Substitutions in a minibinder designed against a Janibacter DUF4259 protein

The target was a DUF4259 domain-containing protein from Janibacter, or possibly a single domain of it, and the binder was an 87-residue minibinder. Every structure and outcome described here came from computation, and no binding was measured.

Target sequence: MILDEVLSAVQDDWVAEVEIYSLCLEAMSEEAGHDPDPVDVRAAAIEVAAGGVEQGLLVAGDLTRSGFVAWDLSPQESVARLREAWLGAAHPDVDWGEVAWFDSTEAGDARAGQSTSHS

Starting binder sequence: MRAVAEEIPFRGNNPDIRAVYLASVLDDDGREVAEYKFFLYRDNTVRVLPGRKFDRETASRPTPEEAEAIKAMIRAKFPGVKRIEVQ

The predicted pose of the binder on its target:
Amino acid sequence: MILDEVLSAVQDDWVAEVEIYSLCLEAMSEEAGHDPDPVDVRAAAIEVAAGGVEQGLLVAGDLTRSGFVAWDLSPQESVARLREAWLGAAHPDVDWGEVAWFDSTEAGDARAGQSTSHS
Amino acid sequence: MRAVAEEIPFRGNNPDIRAVYLASVLDDDGREVAEYKFFLYRDNTVRVLPGRKFDRETASRPTPEEAEAIKAMIRAKFPGVKRIEVQ
């Protein structure tokens, strides 16, 4: 699952929305044998990010000079914000952190460990 | 085509990672055509992650030309680098 790849990536470093887009693009390109429509890649990436936040596995926030700062929003509010920002962007393939950066929760870290253990 | 890098703050939970950078790939006119995040590991290996291209019709992976520009910049910036993995 793409979400598990995101959770694995967060174990190394915070993840920007564009990295989720890139993971979706790669998976969809490999499956189709050509590059998919960026609008379809955006839709997939939004659902991965939203799913991670809704399931309590990811936290959306900003990357500041002192590091990651979580948005002071509920999961539902965070999902609404990231959907609005990403869908409102001029291009589906947004710049680094234009929409959001992501950290993992304790549950997200645990799920990342389970994926590594089951391989 | 050439690349430049800027160090960025990082989570720091993986003790093997020394630093994180955002590489910008520039065309011959100096225009930015792609950005890629890379990790510098404490063992002097580098891992370049898939990134963003400003040409919206191409895949997120470095092209061979971009990869060579990034590798050349990394070797110049980190002369002790042992291996560069481009994903």
């Amino acid at each position: 699952m793409i979400l598990d790849e995101v959770l694995s990536a967060v174990q190394d470093d915070w993840v920007a929305e564009v990295e989720i887009y890139s993971l979706c693009l790669e998976a969809m390109s490999e499956e189709a044998g050509h590059d998919p429509d960026p609008v379809d890649v955006r839709a997939a990436a939004i659902e991965v990010a939203a799913g991670g936040v809704e399931q309590g596995l990811l936290v959306a926030g900003d990357l500041t000079r002192s590091g990651f700062v979580a948005w002071d929003l509920s999961p539902q509010e965070s999902v609404a914000r990231l959907r609005e920002a990403w869908l409102g962007a001029a291009h589906p393939d947004v710049d680094w952190g234009e929409v959001a950066w992501f950290d993992s929760t304790e549950a997200g870290d645990a799920r990342a460990g389970q994926s590594t253990s089951h391989s | 085509m050439r690349a430049v890098a800027e160090e960025i703050p990082f989570r720091g939970n993986n003790p093997d990672i020394r630093a994180v950078y955002l590489a910008s790939v520039l065309d011959d006119d100096g225009r930015e055509v792609a950005e890629y995040k890379f990790f510098l590991y404490r063992d002097n290996t580098v891992r370049v992650l898939p990134g963003r291209k400003f040409d919206r019709e191409t895949a997120s992976r470095p092209t061979p030309e971009e990869a060579e520009a990034i590798k050349a910049m990394i070797r110049a910036k980190f002369p002790g680098v042992k291996r560069i993995e481009v994903q």

The site on the target was rich in acidic residues. It included Asp12 at the end of a helix, the adjoining loop residues Asp13 and Trp14, a helical surface bearing Glu19, Ser22 and Glu26, and a loop running from Asp93 to Trp96. The binder faced it with β-strands and their connecting loops. Each mutant was made from the best design so far and compared with it.

The first mutant, Glu57→Asn, left the modelled interface about as good as before. Glu57 lay in a binder loop and had no stable contact with the target. Asparagine only grazed target Asp35, while binder Arg52 stopped packing against target Asp93. Removing this negative charge was evidently of little value in itself, and the starting design was kept.

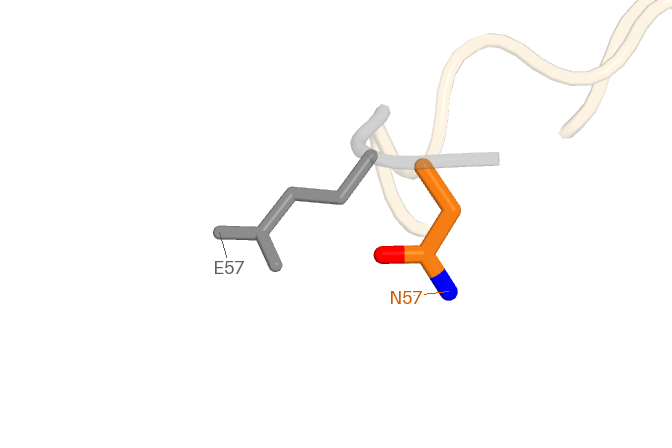
Glu57→Asn, with the old side chain in gray and the new one in orange; target residues, blue in the close-ups, are too distant to be drawn here. In every panel, a dashed line is a polar contact in that particular model; the text follows the consensus of the predictions, so the two can differ.

Lys37→Gln was predicted to impair binding severely. From the binder's third strand, Lys37 had formed salt bridges with target Asp13 and Glu19, hydrogen-bonded to the backbone of Trp14 and packed against Trp96. The mutant could not be placed on the target with confidence. Glutamine can donate hydrogen bonds but is shorter and uncharged, which suggests that this acidic spot needed lysine's positive charge, its reach, or both.

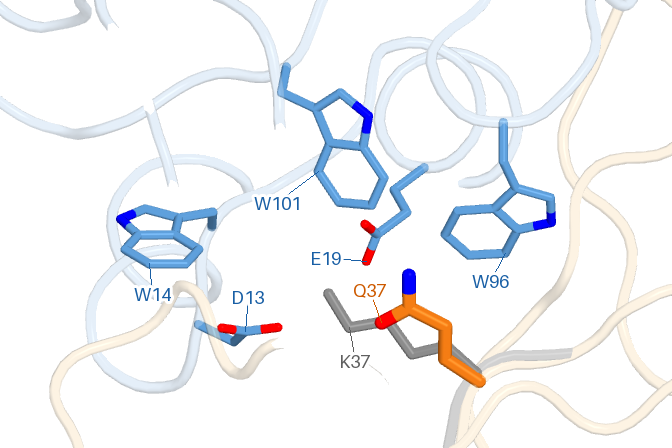
Lys37→Gln laid onto the earlier pose, with target Asp13, Trp14, Glu19, Trp96 and Trp101.

With Phe10→Trp/Ser60→Val, the modelled interface deteriorated. Both positions were in binder loops, where Phe10 had lightly touched target Asp13 and Trp14, and Ser60 had packed against target Ser22. No reliable binding arrangement emerged. The larger ring may have been hard to accommodate, or branched, nonpolar valine may have suited its polar surroundings poorly, but the two effects could not be separated.

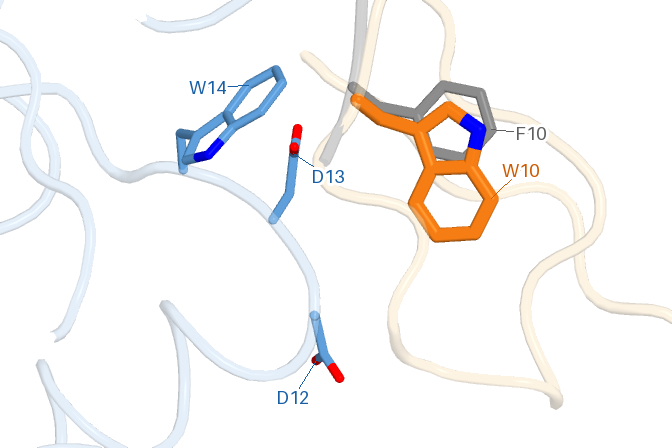
Phe10→Trp beside target Asp12, Asp13 and Trp14.

Phe10→Tyr on its own caused a large drop in predicted binding. It added just a hydroxyl group, yet the binder's position on the target became uncertain. The marginal contacts of Phe10 did not account for this. One possibility is that the phenyl ring supported the shape of its own loop in a way that larger or more polar rings could not.

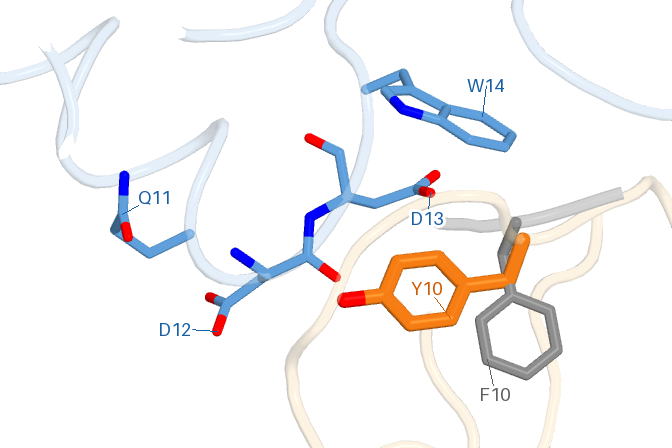
Phe10→Tyr laid onto the earlier pose, near target Gln11, Asp12, Asp13 and Trp14.

The charge reversal Arg52→Glu was predicted to impair binding. Arg52 had reached from a binder loop to form salt bridges with target Asp93 and Asp95 and hydrogen bonds with the backbone of Asp93 and Val94, also packing against these residues and Val18. The mutant had no dependable docked model. Glutamate cannot donate those hydrogen bonds, and it was probably repelled by the aspartates that had attracted arginine.

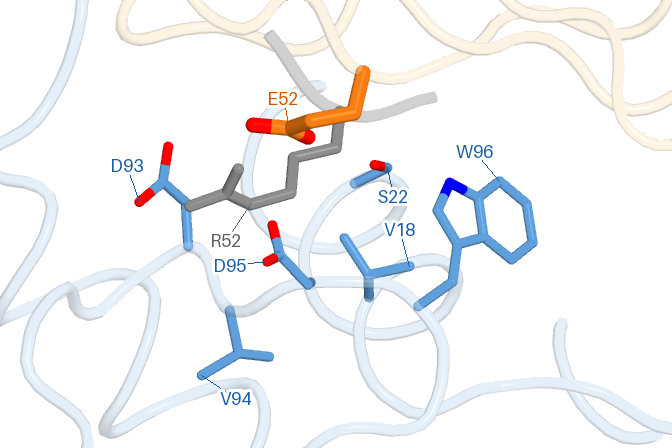
Arg52→Glu with target Val18, Ser22 and the loop from Asp93 to Trp96.

Glu57→Pro improved the modelled interface greatly. Where glutamate had made no lasting contact, proline packed against target Pro38 and Asp93, and its backbone accepted a hydrogen bond from target Tyr21. Neighbouring binder Thr58 gained a hydrogen bond to target Asp35. Since asparagine had also removed the charge without benefit, the gain more likely came from proline's ring, which restricts the backbone and offers a compact nonpolar surface. This mutant became the best design so far.

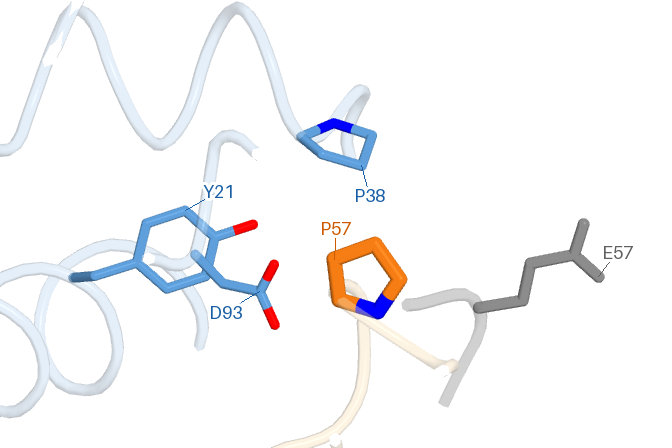
Glu57→Pro, with the old binder laid onto the new pose, beside target Tyr21, Pro38 and Asp93.

Leu49→Ile, in the binder's fourth strand, was predicted to weaken binding sharply. Leucine had only brushed target Glu19, and isoleucine made no persistent contact. So small a change in contacts did not explain the result. Branching closer to the backbone may have disturbed the binder's local packing. Leucine was retained.

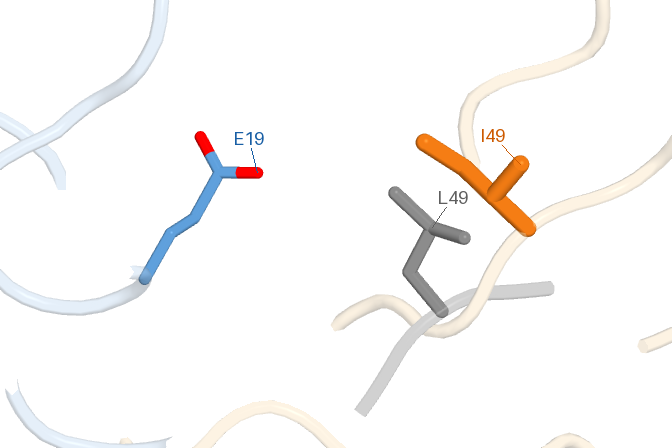
Leu49→Ile near target Glu19.

The modelled interface deteriorated markedly with Glu35→Lys. On the binder's third strand, Glu35 had packed against target Trp96 while lying close to the like charge of target Asp95, so lysine might have seemed a natural fit. The binder instead adopted a different pose, in which Lys35 packed against target Asp12. The result therefore reflected a rearranged complex and said little about a lysine next to Asp95.

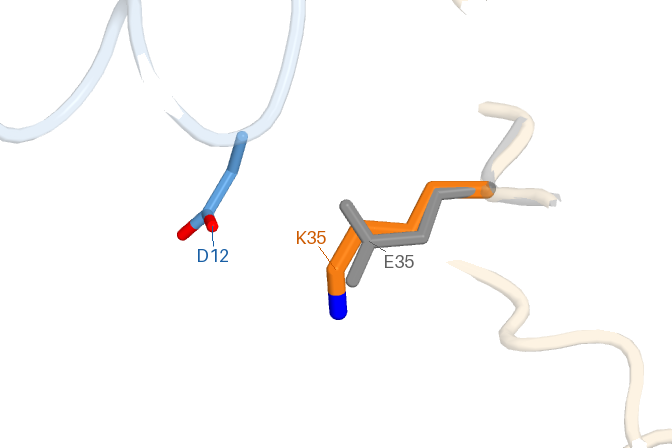
Glu35→Lys, with the old binder laid onto the new pose, beside target Asp12.

The double substitution Arg11→Lys/Glu35→Lys was predicted to improve binding. This time Lys35 kept the packing against target Trp96 and replaced the like-charge encounter with a salt bridge to target Asp95. In its binder loop, Lys11 preserved much of arginine's role: hydrogen bonds to the target's Val10 backbone and Ser104, a backbone hydrogen bond to Asp13, packing against Asp13 and Trp14, and a salt bridge with Asp103. It gave up the salt bridge to target Asp109 and the packing against Val10. Lys35 had fared badly alone and Lys11 was never tested alone, so the gain could be assigned only to the pair. Both substitutions were carried forward.

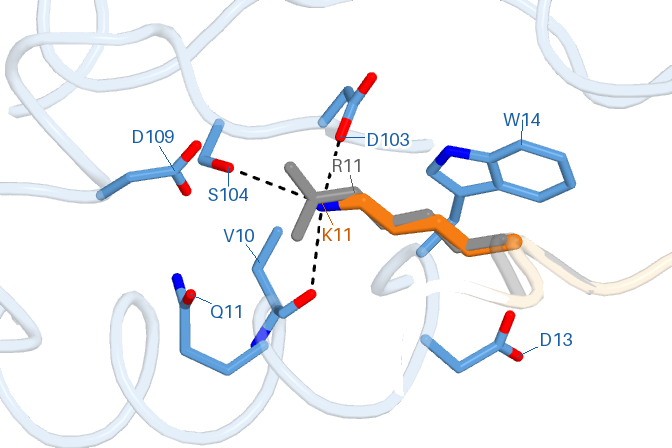
Arg11→Lys among target Val10, Gln11, Asp13, Trp14, Asp103, Ser104 and Asp109.

Pro9→Trp/Val20→His made the modelled interface much worse. Pro9, in a binder loop, had packed against target Leu63 and Arg65, and Val20, on the binder's second strand, had made glancing contact with target Asp13. The mutant's placement was unreliable. Both replacements were bulkier, and one also removed proline's backbone constraint, so either crowding or a change in loop shape could have been responsible.

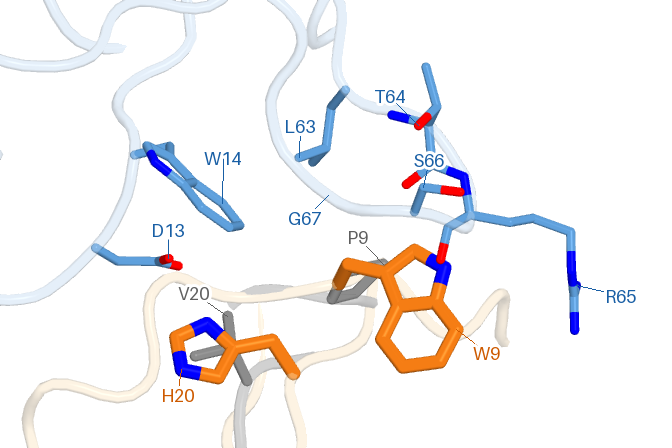
Pro9→Trp/Val20→His with target Asp13, Trp14 and the stretch from Leu63 to Gly67.

Predicted binding was essentially unchanged by Ile17→Thr/Tyr36→Phe. Threonine lost the packing that Ile17, in a binder loop, had made against target Asp12. On the third strand, phenylalanine skimmed target Trp96 just as tyrosine had. Neither the isoleucine contact nor the tyrosine hydroxyl appeared essential, although offsetting effects were possible. The pair was not adopted.

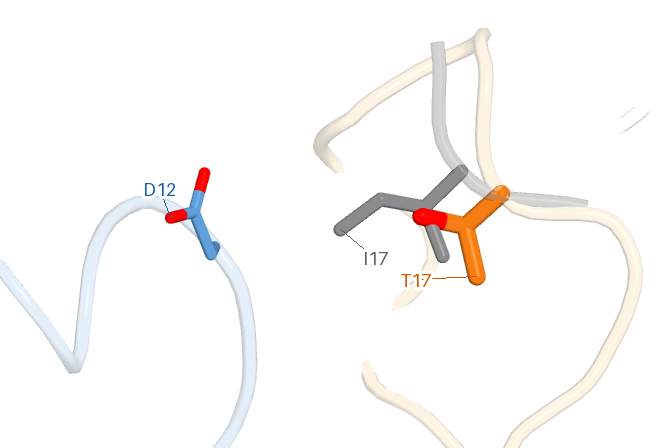
Ile17→Thr beside target Asp12.

Ile17→Asn/Lys35→Asn was predicted to impair binding substantially. Binder Ile17 had rested against target Asp12, while Lys35 had paired with target Asp95 and packed against Trp96. The mutant yielded no trustworthy pose. Asparagine at position 35 lacks both the charge and the long aliphatic chain of lysine, making it a plausible cause. However, the tolerance of threonine at position 17 did not show that asparagine was harmless there.

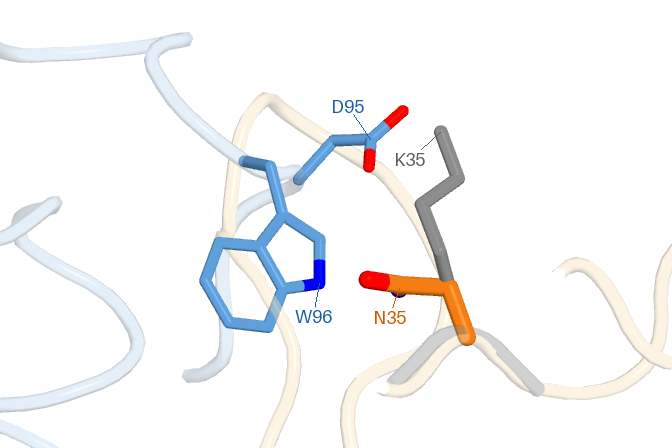
Lys35→Asn laid onto the earlier pose, with target Asp95 and Trp96.

The modelled interface deteriorated with Pro9→Glu/Phe10→Ser. Glu9 packed against target Arg65 and Gly67 but lost proline's contact with Leu63. Ser10, like phenylalanine, had only faint contact with target Asp13 and Trp14, and binder Val20 now packed against Asp13. Replacing a rigid residue and an aromatic one together may have loosened the loop leading to Lys11, though neither substitution could be singled out.

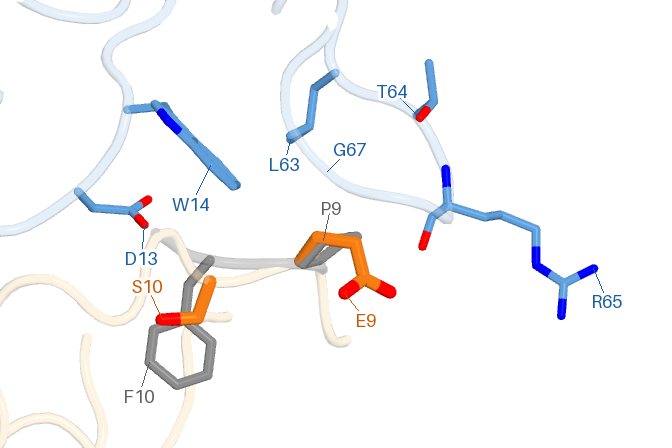
Pro9→Glu/Phe10→Ser with target Asp13, Trp14, Leu63, Thr64, Arg65 and Gly67.

Phe54→Ala improved the modelled interface. Phe54, in a binder loop, had packed against target Asp95, whereas alanine made no regular contact, and binder Arg52 also lost its packing against target Val18. These losses did not themselves explain the gain. A bulky nonpolar ring is a poor partner for a carboxylate, and its removal may have let the neighbouring residues settle more favorably. The Ala54 mutant became the best design so far.

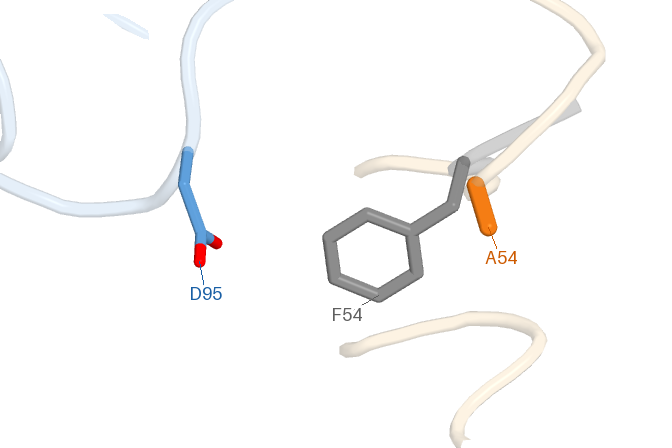
Phe54→Ala near target Asp95.

The reversion Lys35→Glu brought a large loss of predicted binding. In the best design so far, Lys35 packed against target Trp96 and made a backbone hydrogen bond to it, although its salt bridge to Asp95 was no longer seen. Glutamate kept the packing but lost the hydrogen bond and again put a negative charge near target Asp95. Elsewhere, binder Ile8 lost contact with target Leu63, and binder Arg52 lost its hydrogen bond to the target's Asp93 backbone while regaining contact with Val18. Binder Glu32 no longer lay close to Asp95, but this did not compensate. With Lys11 and Ala54 present, lysine was clearly preferred to glutamate, probably because it better matched the local charge.

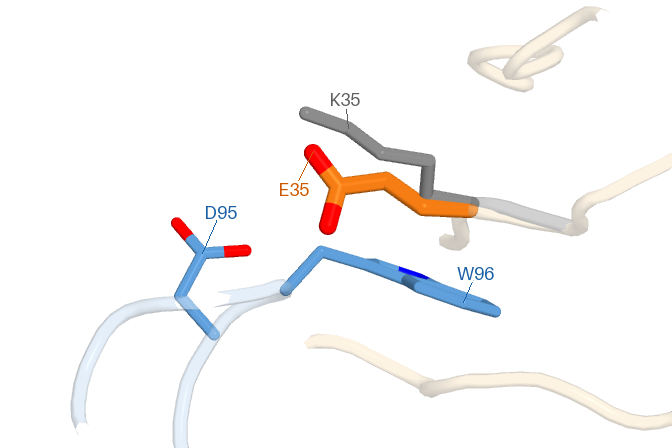
Lys35→Glu with target Asp95 and Trp96.

Asn13→Leu was predicted to impair binding. Asn13, in a binder loop, had hydrogen-bonded to the backbone of target Gln11, and leucine merely packed against that residue. Nonpolar contact apparently could not replace a hydrogen bond to the target's main chain, and asparagine was retained.

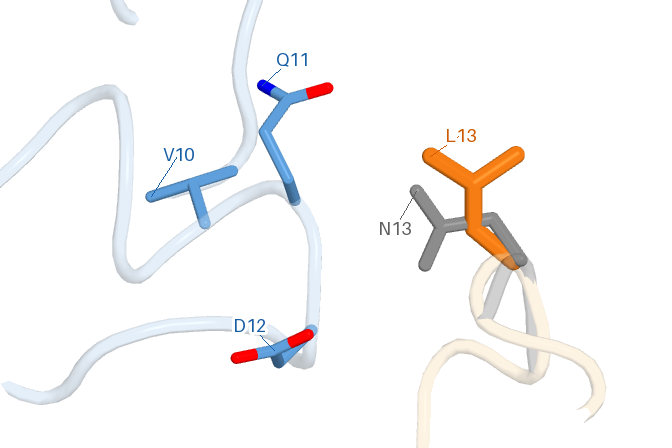
Asn13→Leu beside target Val10, Gln11 and Asp12.

The best design overall carried Arg11→Lys/Glu35→Lys/Phe54→Ala/Glu57→Pro. Its interface was modelled with confidence, and it was predicted to bind far better than the starting design.

Final binder sequence: MRAVAEEIPFKGNNPDIRAVYLASVLDDDGREVAKYKFFLYRDNTVRVLPGRKADRPTASRPTPEEAEAIKAMIRAKFPGVKRIEVQ

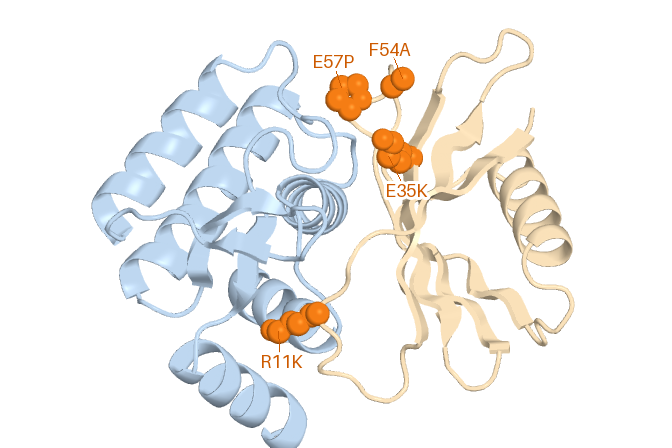
The final complex, with the target in pale blue, the binder in pale orange and the side chains that differ from the start as orange spheres.

Taken together, the predictions favored long, positively charged side chains at this acidic site. Binder Lys37 lay between target Asp13 and Glu19, Arg52 met the target loop from Asp93 to Asp95, and Lys11 paired with target Asp103. Lys35, against target Trp96, was favored in designs that also had Lys11, but not when added alongside Arg11. Around these residues, the models preferred proline at binder position 57 against target Tyr21 and Pro38, a small side chain at position 54, and a hydrogen-bonding asparagine at position 13.

The predictions argued against glutamate at binder position 52 or, in the final background, at 35, and against neutralizing Lys37. They also favored keeping binder Phe10 and Leu49, where even conservative substitutions were costly despite minimal contact with the target, and, less certainly, Pro9, which was only ever changed together with another residue.